# Mutating an antibody Fv against sporulation protein YabP

The target was sporulation protein YabP from Bacillota.

Target sequence (residues cited without a prefix): MEDKIIQILSLENRERLNITGVEKVDNFNDEVVILSTNKGKLTIKGINLTINKLNVDEGKITTNGQINSLIYTENNKEKVGLIKKLFR

Starting Fv (heavy chain H: and light chain L:, each numbered sequentially): VH: QVQLVQSGAEVKKPGASVKVSCRASGYTFKYYFIHWVRQAPGQGLEWMGWSLHGSGEANYTQKFQGRVTLTTDTSINTAYMELSRLRPDDTAVYYCARLAWDVDSEDDNLPWGQGTLVTVSS VL: QSVLTQPPSASGSPGQSVTISCTGTSNDYVYYGDFSWYQHHPGKAPKLMIYENSKRPSGVPDRFSGSKSGNTASLTVSGLQAEDEADYYCNSRGPGNIVVFGGGTKLTVL

Co-folded model of the target and the binder:
């Protein structure tokens, strides 16, 4: 539909992460949060994670805990296929 | 208006199962936690678990030891709590609810369902 | 497992103030961020009175106030009225969004 939401990530003290542009929570437990976002899949790993302020309709999420990593994964065939073309 | 409406009271025998429904309206059901909380006669509120419909994830307290199943049907905006191998001490009012950490919308009174009395008697 | 401890009862006369405490264990302060408070009249669904330690939802009178110091949350009801007689539960959560309710406090208006 519209993909005009500007994604903002705000990480405070490695303990509080605010994220916009969230479309879906794909997986969640106390060590991992996996999100589908308007900028790709975002994997958050940490310790004692909680989700606060969940409003996926507005594309907002707050995660608390010790944040150890934030990794965007571009998980689509077009990128993988493009990389193979460049090396073959 | 944000609303959670539960199915009616149930009377069950020990060893049976019960499935309580919770129909949501007034918000985009499939993207938010639904919690299940019960209160036995003379007891406090006891959290049972949550489900997160967008992810298919659910989490339960260990007390229920695989007896509780939380599911959803997003086509009709309905959550379900199934409790199996019922015992007389499972007699309680069962609530579905949205809880406090999701209060940044136009409606900051997060709803609880009206409660479903489940009576387990021999 | 985490426990939130509340006094089993509290009381006050109309117009007075009552404070109900809710204390987590030492391990809970690492996992519990914010406290919420619910009012529960028999035969009705619980009602959210305080969230994020001290915020009130729309429609909750300002005579209900909340605070937090360390692992102890407090609910203060000032200007007590007869309709405030109810059970009050504190609530918090831990890792993986597990939820803990306190044991509840029966508030009696004398």
């Amino acid at each position: 539909m519209e993909d005009k939401i500007i994604q903002i990530l705000s990480l405070e003290n490695r303990e509080r992460l605010n994220i916009t542009g969230v479309e879906k929570v794909d997986n969640f437990n106390d060590e991992v949060v996996i999100l589908s976002t308007n900028k790709g899949k975002l994997t958050i790993k940490g310790i004692n994670l909680t989700i606060n302020k969940l409003n996926v309709d507005e594309g907002k999420i707050t995660t608390n805990g010790q944040i150890n990593s934030l990794i965007y994964t571009e998980n689509n065939k077009e990128k993988v296929g493009l990389i193979k073309k460049l090396f073959r | 208006q944000v609303q959670l409406v539960q199915s009616g009271a149930e009377v069950k025998k020990p060893g049976a199962s019960v499935k309580v429904s919770c129909r949501a309206s007034g918000y985009t059901f499939k993207y938010y936690f639904i919690h299940w909380v019960r209160q036995a006669p003379g007891q406090g509120l006891e959290w049972m678990g949550w489900s997160l419909h967008g992810s298919g994830e659910a989490n339960y307290t260990q007390k229920f030891q695989g007896r509780v199943t939380l599911t959803t049907d997003t086509s009709i905006n309905t959550a379900y709590m199934e409790l199996s191998r019922l015992r007389p001490d499972d007699t309680a009012v069962y609530y579905c609810a949205r809880l406090a950490w999701d209060v940044d919308s136009e409606d900051d009174n997060l709803p609880w369902g009206q409660g479903t009395l489940v009576t387990v008697s021999s | 497992q985490s426990v939130l401890t509340q006094p089993p009862s509290a009381s006050g006369s109309p117009g007075q103030s009552v404070t109900i405490s809710c204390t987590g264990t030492s391990n809970d302060y690492v996992y519990y961020g914010d406290f919420s408070w619910y009012q529960h009249h028999p035969g009705k669904a619980p009602k959210l009175m305080i969230y994020e330690n001290s915020k009130r939802p729309s429609g909750v009178p300002d005579r209900f106030s909340g605070s937090k110091s360390g692992n102890t949350a407090s609910l203060t009801v000032s200007g007590l009225q007869a309709e405030d007689e109810a059970d009050y539960y504190c609530n918090s959560r831990g890792p993986g969004n597990i939820v803990v309710f306190g044991g509840g406090t029966k508030l009696t208006v004398l």

All structures and mutation effects here were computed, and none was measured experimentally.

## Step 1: H:S105H and L:P95R

H:S105H with L:P95R was predicted to impair binding severely, and no reliable pose emerged. In the starting design, the first reference, L:Pro95 in CDR-L3 rested against Asp30 and Asn48, while H:Ser105 had no lasting contact. Replacing a rigid proline with a long, flexible arginine may have unsettled the loop, though the two mutations could not be separated.

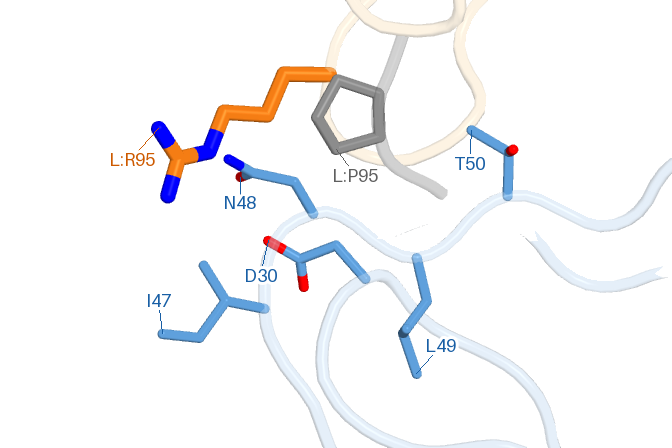
L:P95R overlaid on the reference pose near Asp30 and Asn48, with the old side chain gray, the new one orange and target residues blue. These views use one predicted model apiece and draw its polar contacts as dashes; the text follows the consensus of the predictions, so the two can differ.

## Step 2: H:L52V, H:G54A, L:Y31V and L:R93S

Predicted binding fell sharply with these four mutations, leaving the complex too uncertain to read. H:Leu52 had packed against Val25 and L:Tyr31 against Asn48, and L:Arg93 had hydrogen-bonded to Thr50, Asn52 and the Ile51 backbone. All three replacements were shorter and plausibly fell short of those partners. H:Gly54 had made no steady contact.

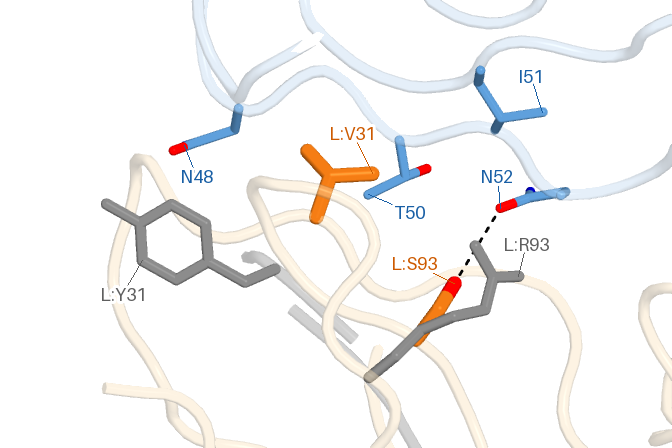
L:R93S and L:Y31V beside Asn48, Thr50, Ile51 and Asn52.

## Step 3: H:E57S, H:W101G, L:Y31R and L:N97M

This set was also expected to impair binding greatly and gave no dependable pose. L:Asn97 had lain against Phe28, Thr50 and Ile51 while hydrogen-bonding to the Ile51 backbone, a bond that a methionine side chain is poorly equipped to make. The contacts of H:Glu57 with Asn27 and L:Tyr31 with Asn48 were also at stake, whereas H:Trp101 had only grazed the target.

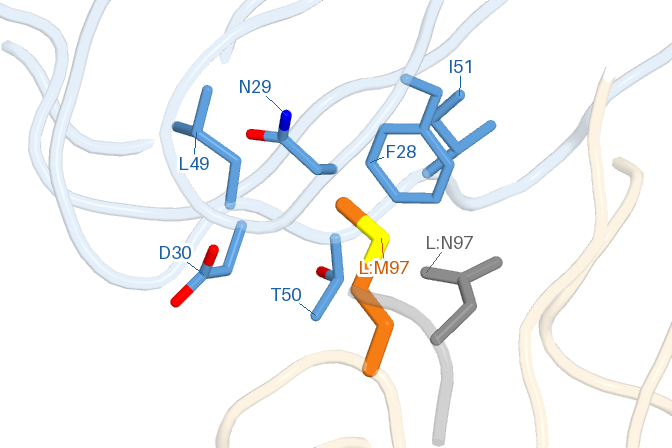
L:N97M superimposed on the reference pose near Phe28, Thr50 and Ile51.

## Step 4: H:L99N, H:W101G, L:N53V and L:N97M

The prediction for this combination was a large loss of binding, again without a trustworthy pose. Neither H:Leu99 nor L:Asn53 had steadily touched the target. The mutations shared with step 3 were therefore natural suspects: L:N97M removed a polar anchor, and H:W101G may have left CDR-H3 too flexible.

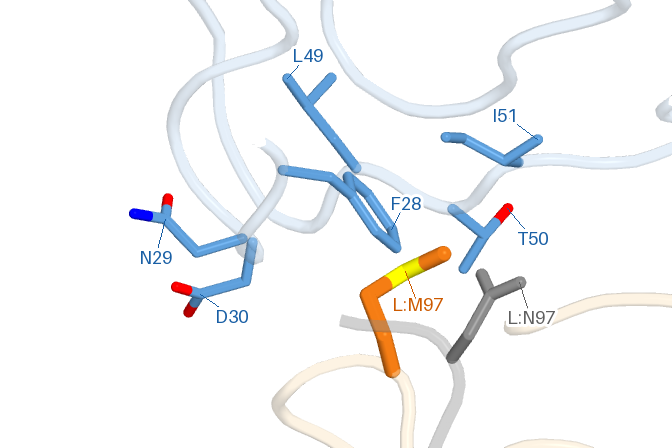
L:N97M placed on the reference pose among Phe28, Leu49, Thr50 and Ile51.

## Step 5: H:L52T, H:S55R, H:D104Y and L:P95F

Together these were predicted to weaken binding drastically, and the Fv could not be placed with confidence. H:Leu52 had offered Val25 a nonpolar surface, H:Ser55 had brushed the same valine, and H:Asp104 had hydrogen-bonded to Asn55. A polar threonine and a charged arginine probably suited the valine poorly, and L:Pro95 was again exchanged for something much bulkier.

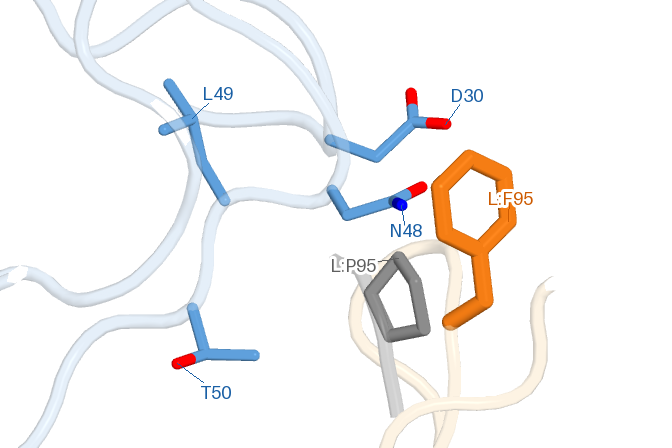
L:P95F overlaid on the reference pose beside Asp30 and Asn48.

## Step 6: H:T28N, H:Y32N, H:S55I and L:G96Y

Modelled binding was far poorer with this group, which yielded no credible pose. L:Gly96 had formed a backbone-to-backbone hydrogen bond with Leu49, a close approach that may leave little room for tyrosine. H:Y32N also removed a ring that had packed on Leu54. H:Thr28 and H:Ser55 had been only marginal contacts.

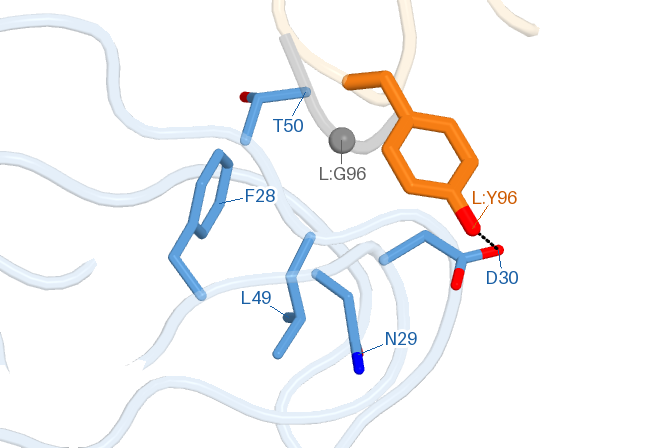
L:G96Y near Phe28, Asp30, Leu49 and Thr50.

## Step 7: H:H53T and H:E57L

H:H53T with H:E57L was predicted to improve binding greatly, and the variant became the reference. In CDR-H2, H:Glu57 had packed only on Asn27, whereas leucine lay along Val25, Asp26 and Asn27. It likely covered that strand better while taking a negative charge away from Asp26. Position H:53 made no steady contact either way, though an indirect contribution remained possible.

Elsewhere, H:Lys30 gained a salt bridge with Asp57, H:Tyr31 reached Lys24, and L:Pro95 lost Asp30.

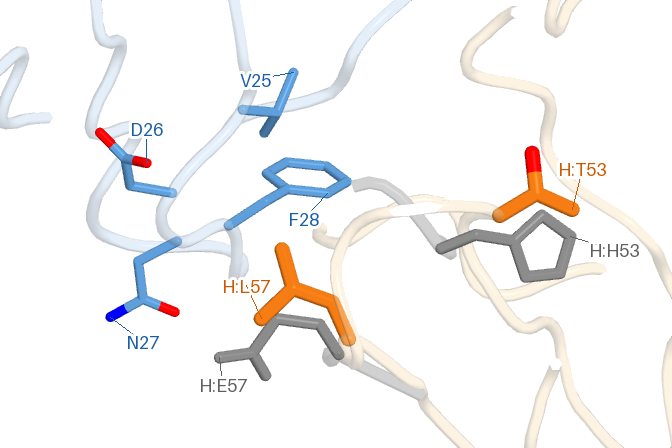
H:E57L and H:H53T with the target strand from Val25 to Phe28.

## Step 8: H:W101G, L:G33N, L:G94A and L:N97S

Against the new reference, these mutations were predicted to impair binding heavily, with no reliable pose. L:Asn97 had contacted Phe28 and Ile51, but the other three positions had touched the target lightly or not at all. Removing two glycines and introducing another could have altered the loop shapes.

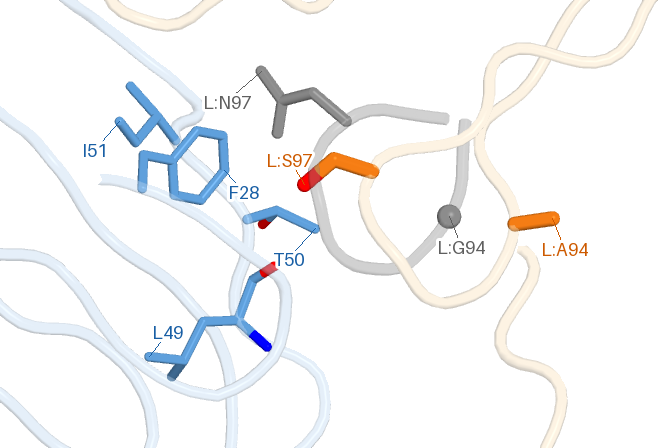
L:N97S and L:G94A laid onto the reference pose near Phe28, Thr50 and Ile51.

## Step 9: H:Y31R, H:F33I, H:D102E and L:Y32S

A steep drop in binding was computed for this set. H:Phe33 had spanned the hydrophobic Phe28, Ile51 and Leu54, but isoleucine reached only Leu54. H:Arg31 kept the tyrosine's contact with Val56 but lost Lys24, L:Ser32 lost Gly65, and the H:Lys30 salt bridge disappeared.

New backbone hydrogen bonds, from H:Arg31 to Asp57 and H:Glu102 to Leu54, and renewed L:Pro95 packing on Asp30 apparently could not compensate for three missing aromatic rings.

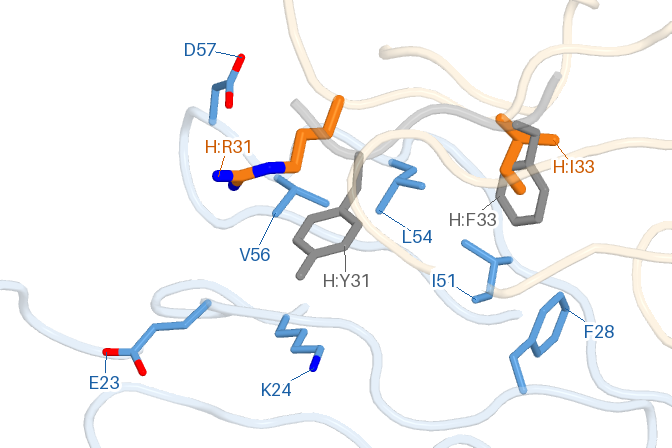
H:Y31R and H:F33I with Lys24, Phe28, Ile51, Leu54, Val56 and Asp57.

## Step 10: H:L57K, H:D102I, H:V103L and L:P95K

These four were expected to damage binding badly, and their pose was unresolved. H:L57K put a charge where leucine had covered Val25 through Asn27, and L:P95K removed the proline lying on Asn48. Either could have mattered. H:Asp102 and H:Val103 had only skimmed the target around Leu54.

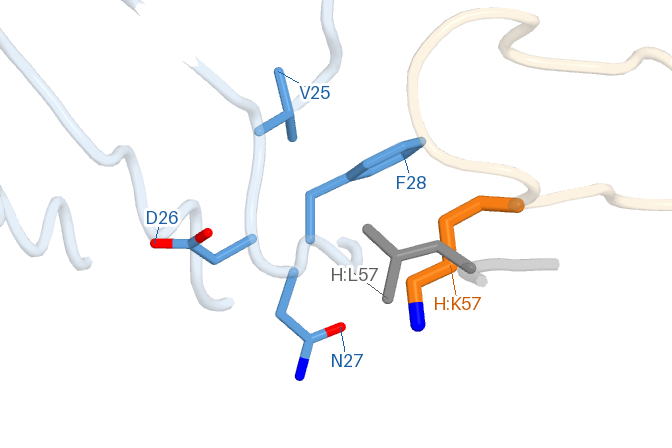
H:L57K beside Val25, Asp26, Asn27 and Phe28.

## Step 11: H:K30G and L:N97S

H:K30G with L:N97S was predicted to impair binding, though less severely. Glycine gave up the salt bridge and packing with Asp57 and merely grazed Val56. L:Ser97 preserved the Phe28 contact and the hydrogen bond to the Ile51 backbone, but no longer packed on Ile51. H:Leu57 also slipped off Asp26, and new packing of H:Trp101 on Asn52 seemed insufficient to offset these losses.

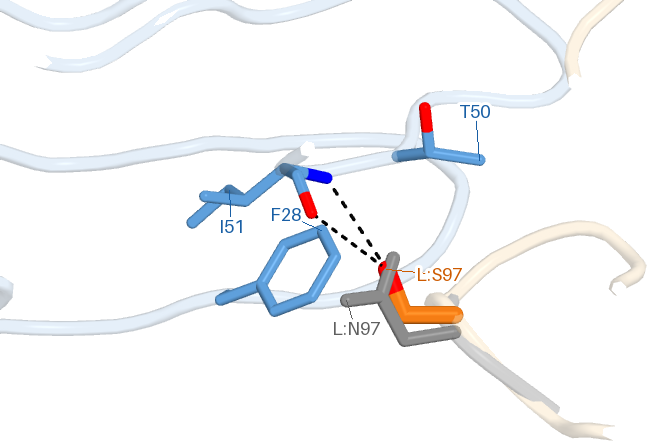
L:N97S next to Phe28, Thr50 and Ile51.

## Step 12: H:F29P, H:K30S, H:D104S and H:S105E

This combination was predicted to improve binding and was carried forward as the reference. H:Ser30 replaced the lysine's salt bridge with side-chain and backbone hydrogen bonds to Asp57, suggesting that this aspartate did not need a positive partner. The neighbouring H:Pro29 just touched Asp57 and may have stiffened CDR-H1. H:Ser104 brushed Leu54 and Asn55, and H:Glu105 had no steady contact. No single mutation could be credited.

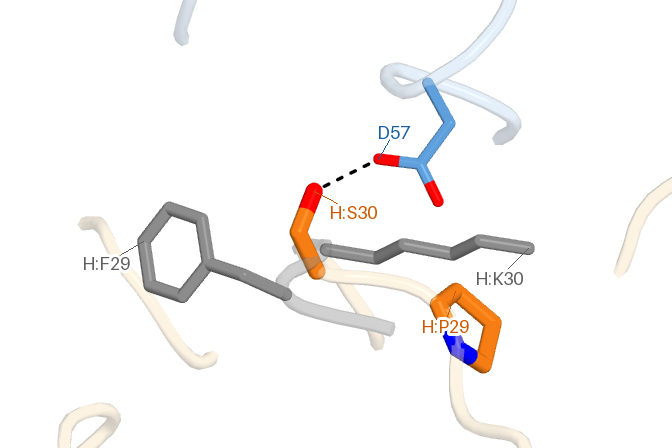
H:K30S and H:F29P near Asp57.

## Step 13: H:W50T, H:L57R, H:V103Q and L:R93T

Predicted binding suffered greatly from these mutations. H:Trp50 had packed on Phe28, which threonine could not reach. H:Arg57 turned toward Phe28 but abandoned Val25, Asp26 and Asn27. L:Thr93 lost the arginine's hydrogen bond and packing with Asn52, and H:Gln103 lost the valine's faint contacts. A new backbone hydrogen bond from L:Gly94 to Thr50 was apparently a poor exchange.

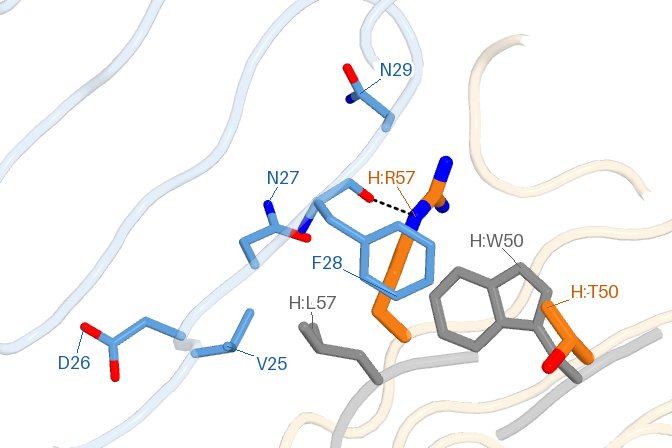
H:L57R and H:W50T along the stretch from Val25 to Asn29.

## Step 14: H:W101L and L:D34Y

H:W101L with L:D34Y left predicted binding about the same, so the reference stayed. Tryptophan had grazed Ile51 and Asn52, leucine grazed only Asn52, and position L:34 had no steady contact with either side chain. The large ring at H:101 thus seemed dispensable, although all the variants with glycine there had fared badly.

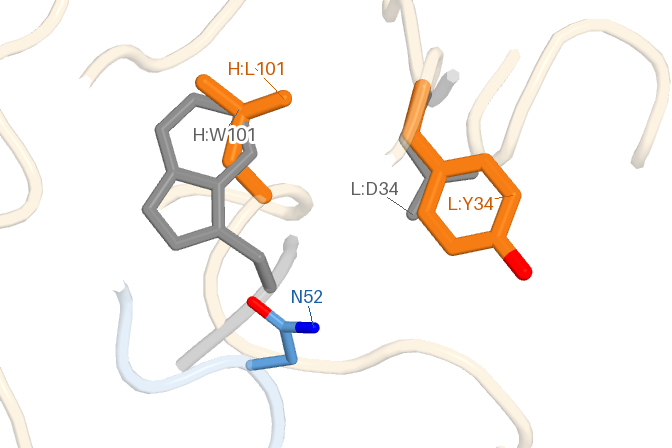
H:W101L and L:D34Y, shown with Asn52.

## Step 15: H:S30N, H:S55A, H:V103N and H:S104R

No clear change in binding was predicted for this set, and it was not kept. H:Asn30 lost the serine's hydrogen bonds to Asp57, while H:Arg104 in CDR-H3 formed a salt bridge to that same residue, so loss and gain may have cancelled. H:Glu105 began packing on Lys53, and positions H:55 and H:103 lost only faint contacts.

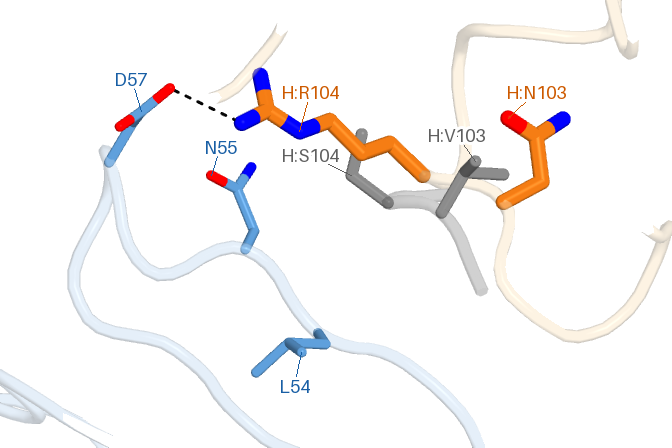
H:S104R and H:V103N near Leu54, Asn55 and Asp57.

## Step 16: H:L57S, H:S104A, L:Y29I and L:N97S

These mutations were predicted to impair binding strongly. H:Ser57 hydrogen-bonded to Asn27 and the Phe28 backbone but gave up the leucine's packing along Val25 to Asn27, suggesting that coverage mattered more here than polar bonds. L:Ser97 kept the asparagine's contacts, positions H:104 and L:29 had little or no contact to lose, and L:Tyr32 gained packing on Asn64.

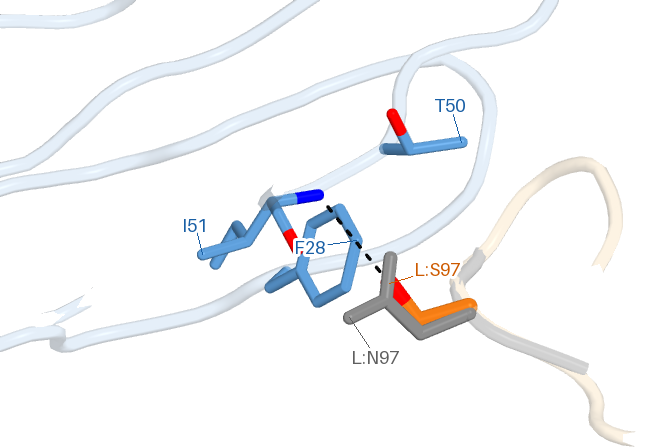
L:N97S with Phe28, Thr50 and Ile51.

## Step 17: H:A100Y, H:W101L, H:S104R and L:V30G

Binding was predicted to improve with this set, which became the reference. Where tryptophan had hardly touched the target, H:Leu101 made a backbone hydrogen bond to Lys53. H:Asp102 paired backbone to backbone with Leu54, and H:Glu105 gained a salt bridge with Lys53. H:Arg104 only brushed Asn55 this time, while H:Tyr100 and L:Gly30 had no steady contacts.

H:W101L and H:S104R had each appeared in a neutral step, so the gain may have come from the combination reseating CDR-H3 against the target strand.

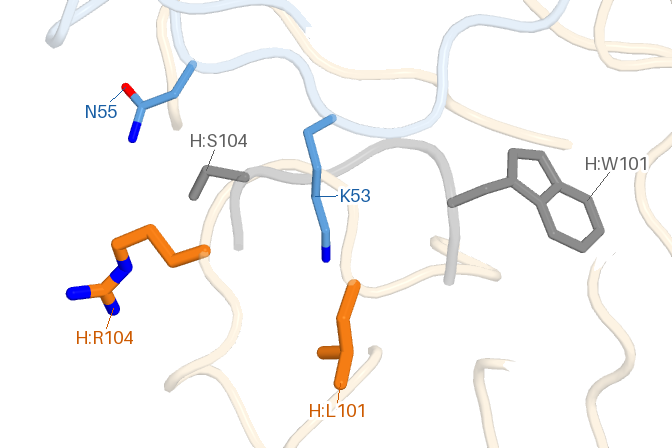
H:W101L and H:S104R near Lys53 and Asn55, with the previous binder laid onto the new pose.

## Step 18: H:Y31W, H:E105Q, L:G94T and L:G96D

A large loss of binding was predicted here, with no dependable pose. H:Tyr31 had nestled among Lys24, Val25, Leu54 and Val56, where tryptophan may have been too large. Neutral glutamine could not keep the H:Glu105 salt bridge to Lys53. Both light-chain mutations added side chains to CDR-L3 glycines, including the one bonded to the Leu49 backbone.

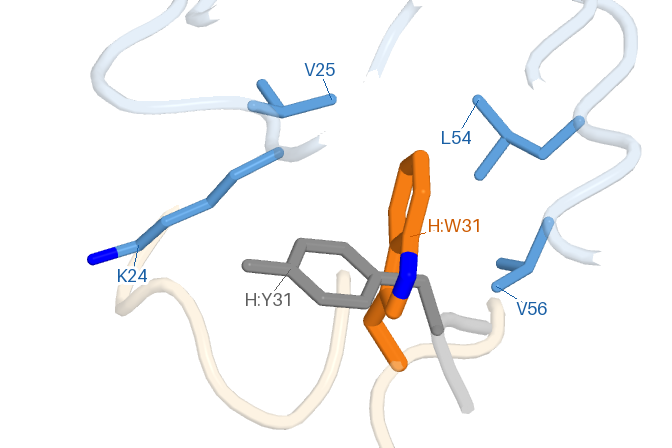
H:Y31W among Lys24, Val25, Leu54 and Val56.

## The resulting design and what YabP favored

The step 17 variant was the best overall, with a confidently modelled interface and far better predicted binding than the start. It carried H:F29P, H:K30S, H:H53T, H:E57L, H:A100Y, H:W101L, H:D104R, H:S105E and L:V30G.

Final sequence: VH: QVQLVQSGAEVKKPGASVKVSCRASGYTPSYYFIHWVRQAPGQGLEWMGWSLTGSGLANYTQKFQGRVTLTTDTSINTAYMELSRLRPDDTAVYYCARLYLDVREEDDNLPWGQGTLVTVSS VL: QSVLTQPPSASGSPGQSVTISCTGTSNDYGYYGDFSWYQHHPGKAPKLMIYENSKRPSGVPDRFSGSKSGNTASLTVSGLQAEDEADYYCNSRGPGNIVVFGGGTKLTVL

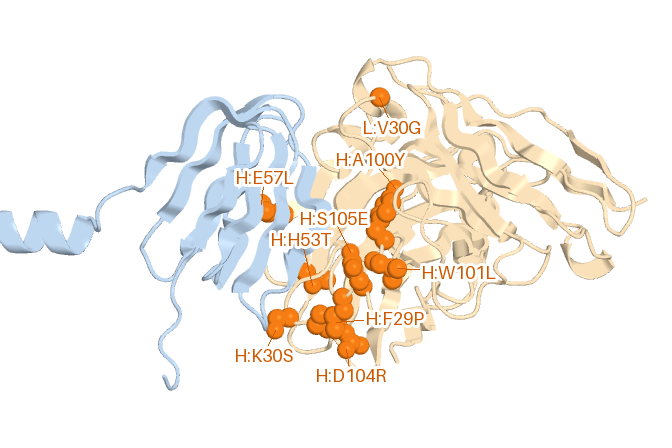
The final complex, with the target pale blue, the binder pale orange and the side chains that differ from the start as orange spheres.

The predictions favored aromatic and aliphatic cover for the target's exposed hydrophobic strand residues. H:Phe33 and H:Trp50 met Phe28, with H:Phe33 also on Ile51. H:Tyr31 and H:Leu52 shared Val25 and Leu54, and H:Leu57 lay along Val25 to Asn27.

Around that patch, they favored backbone hydrogen bonds: L:Gly96 to Leu49, L:Asn97 to Ile51, H:Leu101 to Lys53 and H:Asp102 to Leu54. Lys53 suited acidic partners, H:Glu105 and L:Glu52, while Asp57 accepted a small hydrogen-bonding serine at H:30. L:Tyr31 added a hydrogen bond to Glu15, and L:Tyr32 packed on Gly65.

The predictions disfavored shrinking the aromatic contacts, charged or small polar residues at H:57, glycine at H:101, and replacing L:Pro95 or L:Gly96 with larger side chains. Every step combined mutations, so these preferences remained inferences rather than isolated effects.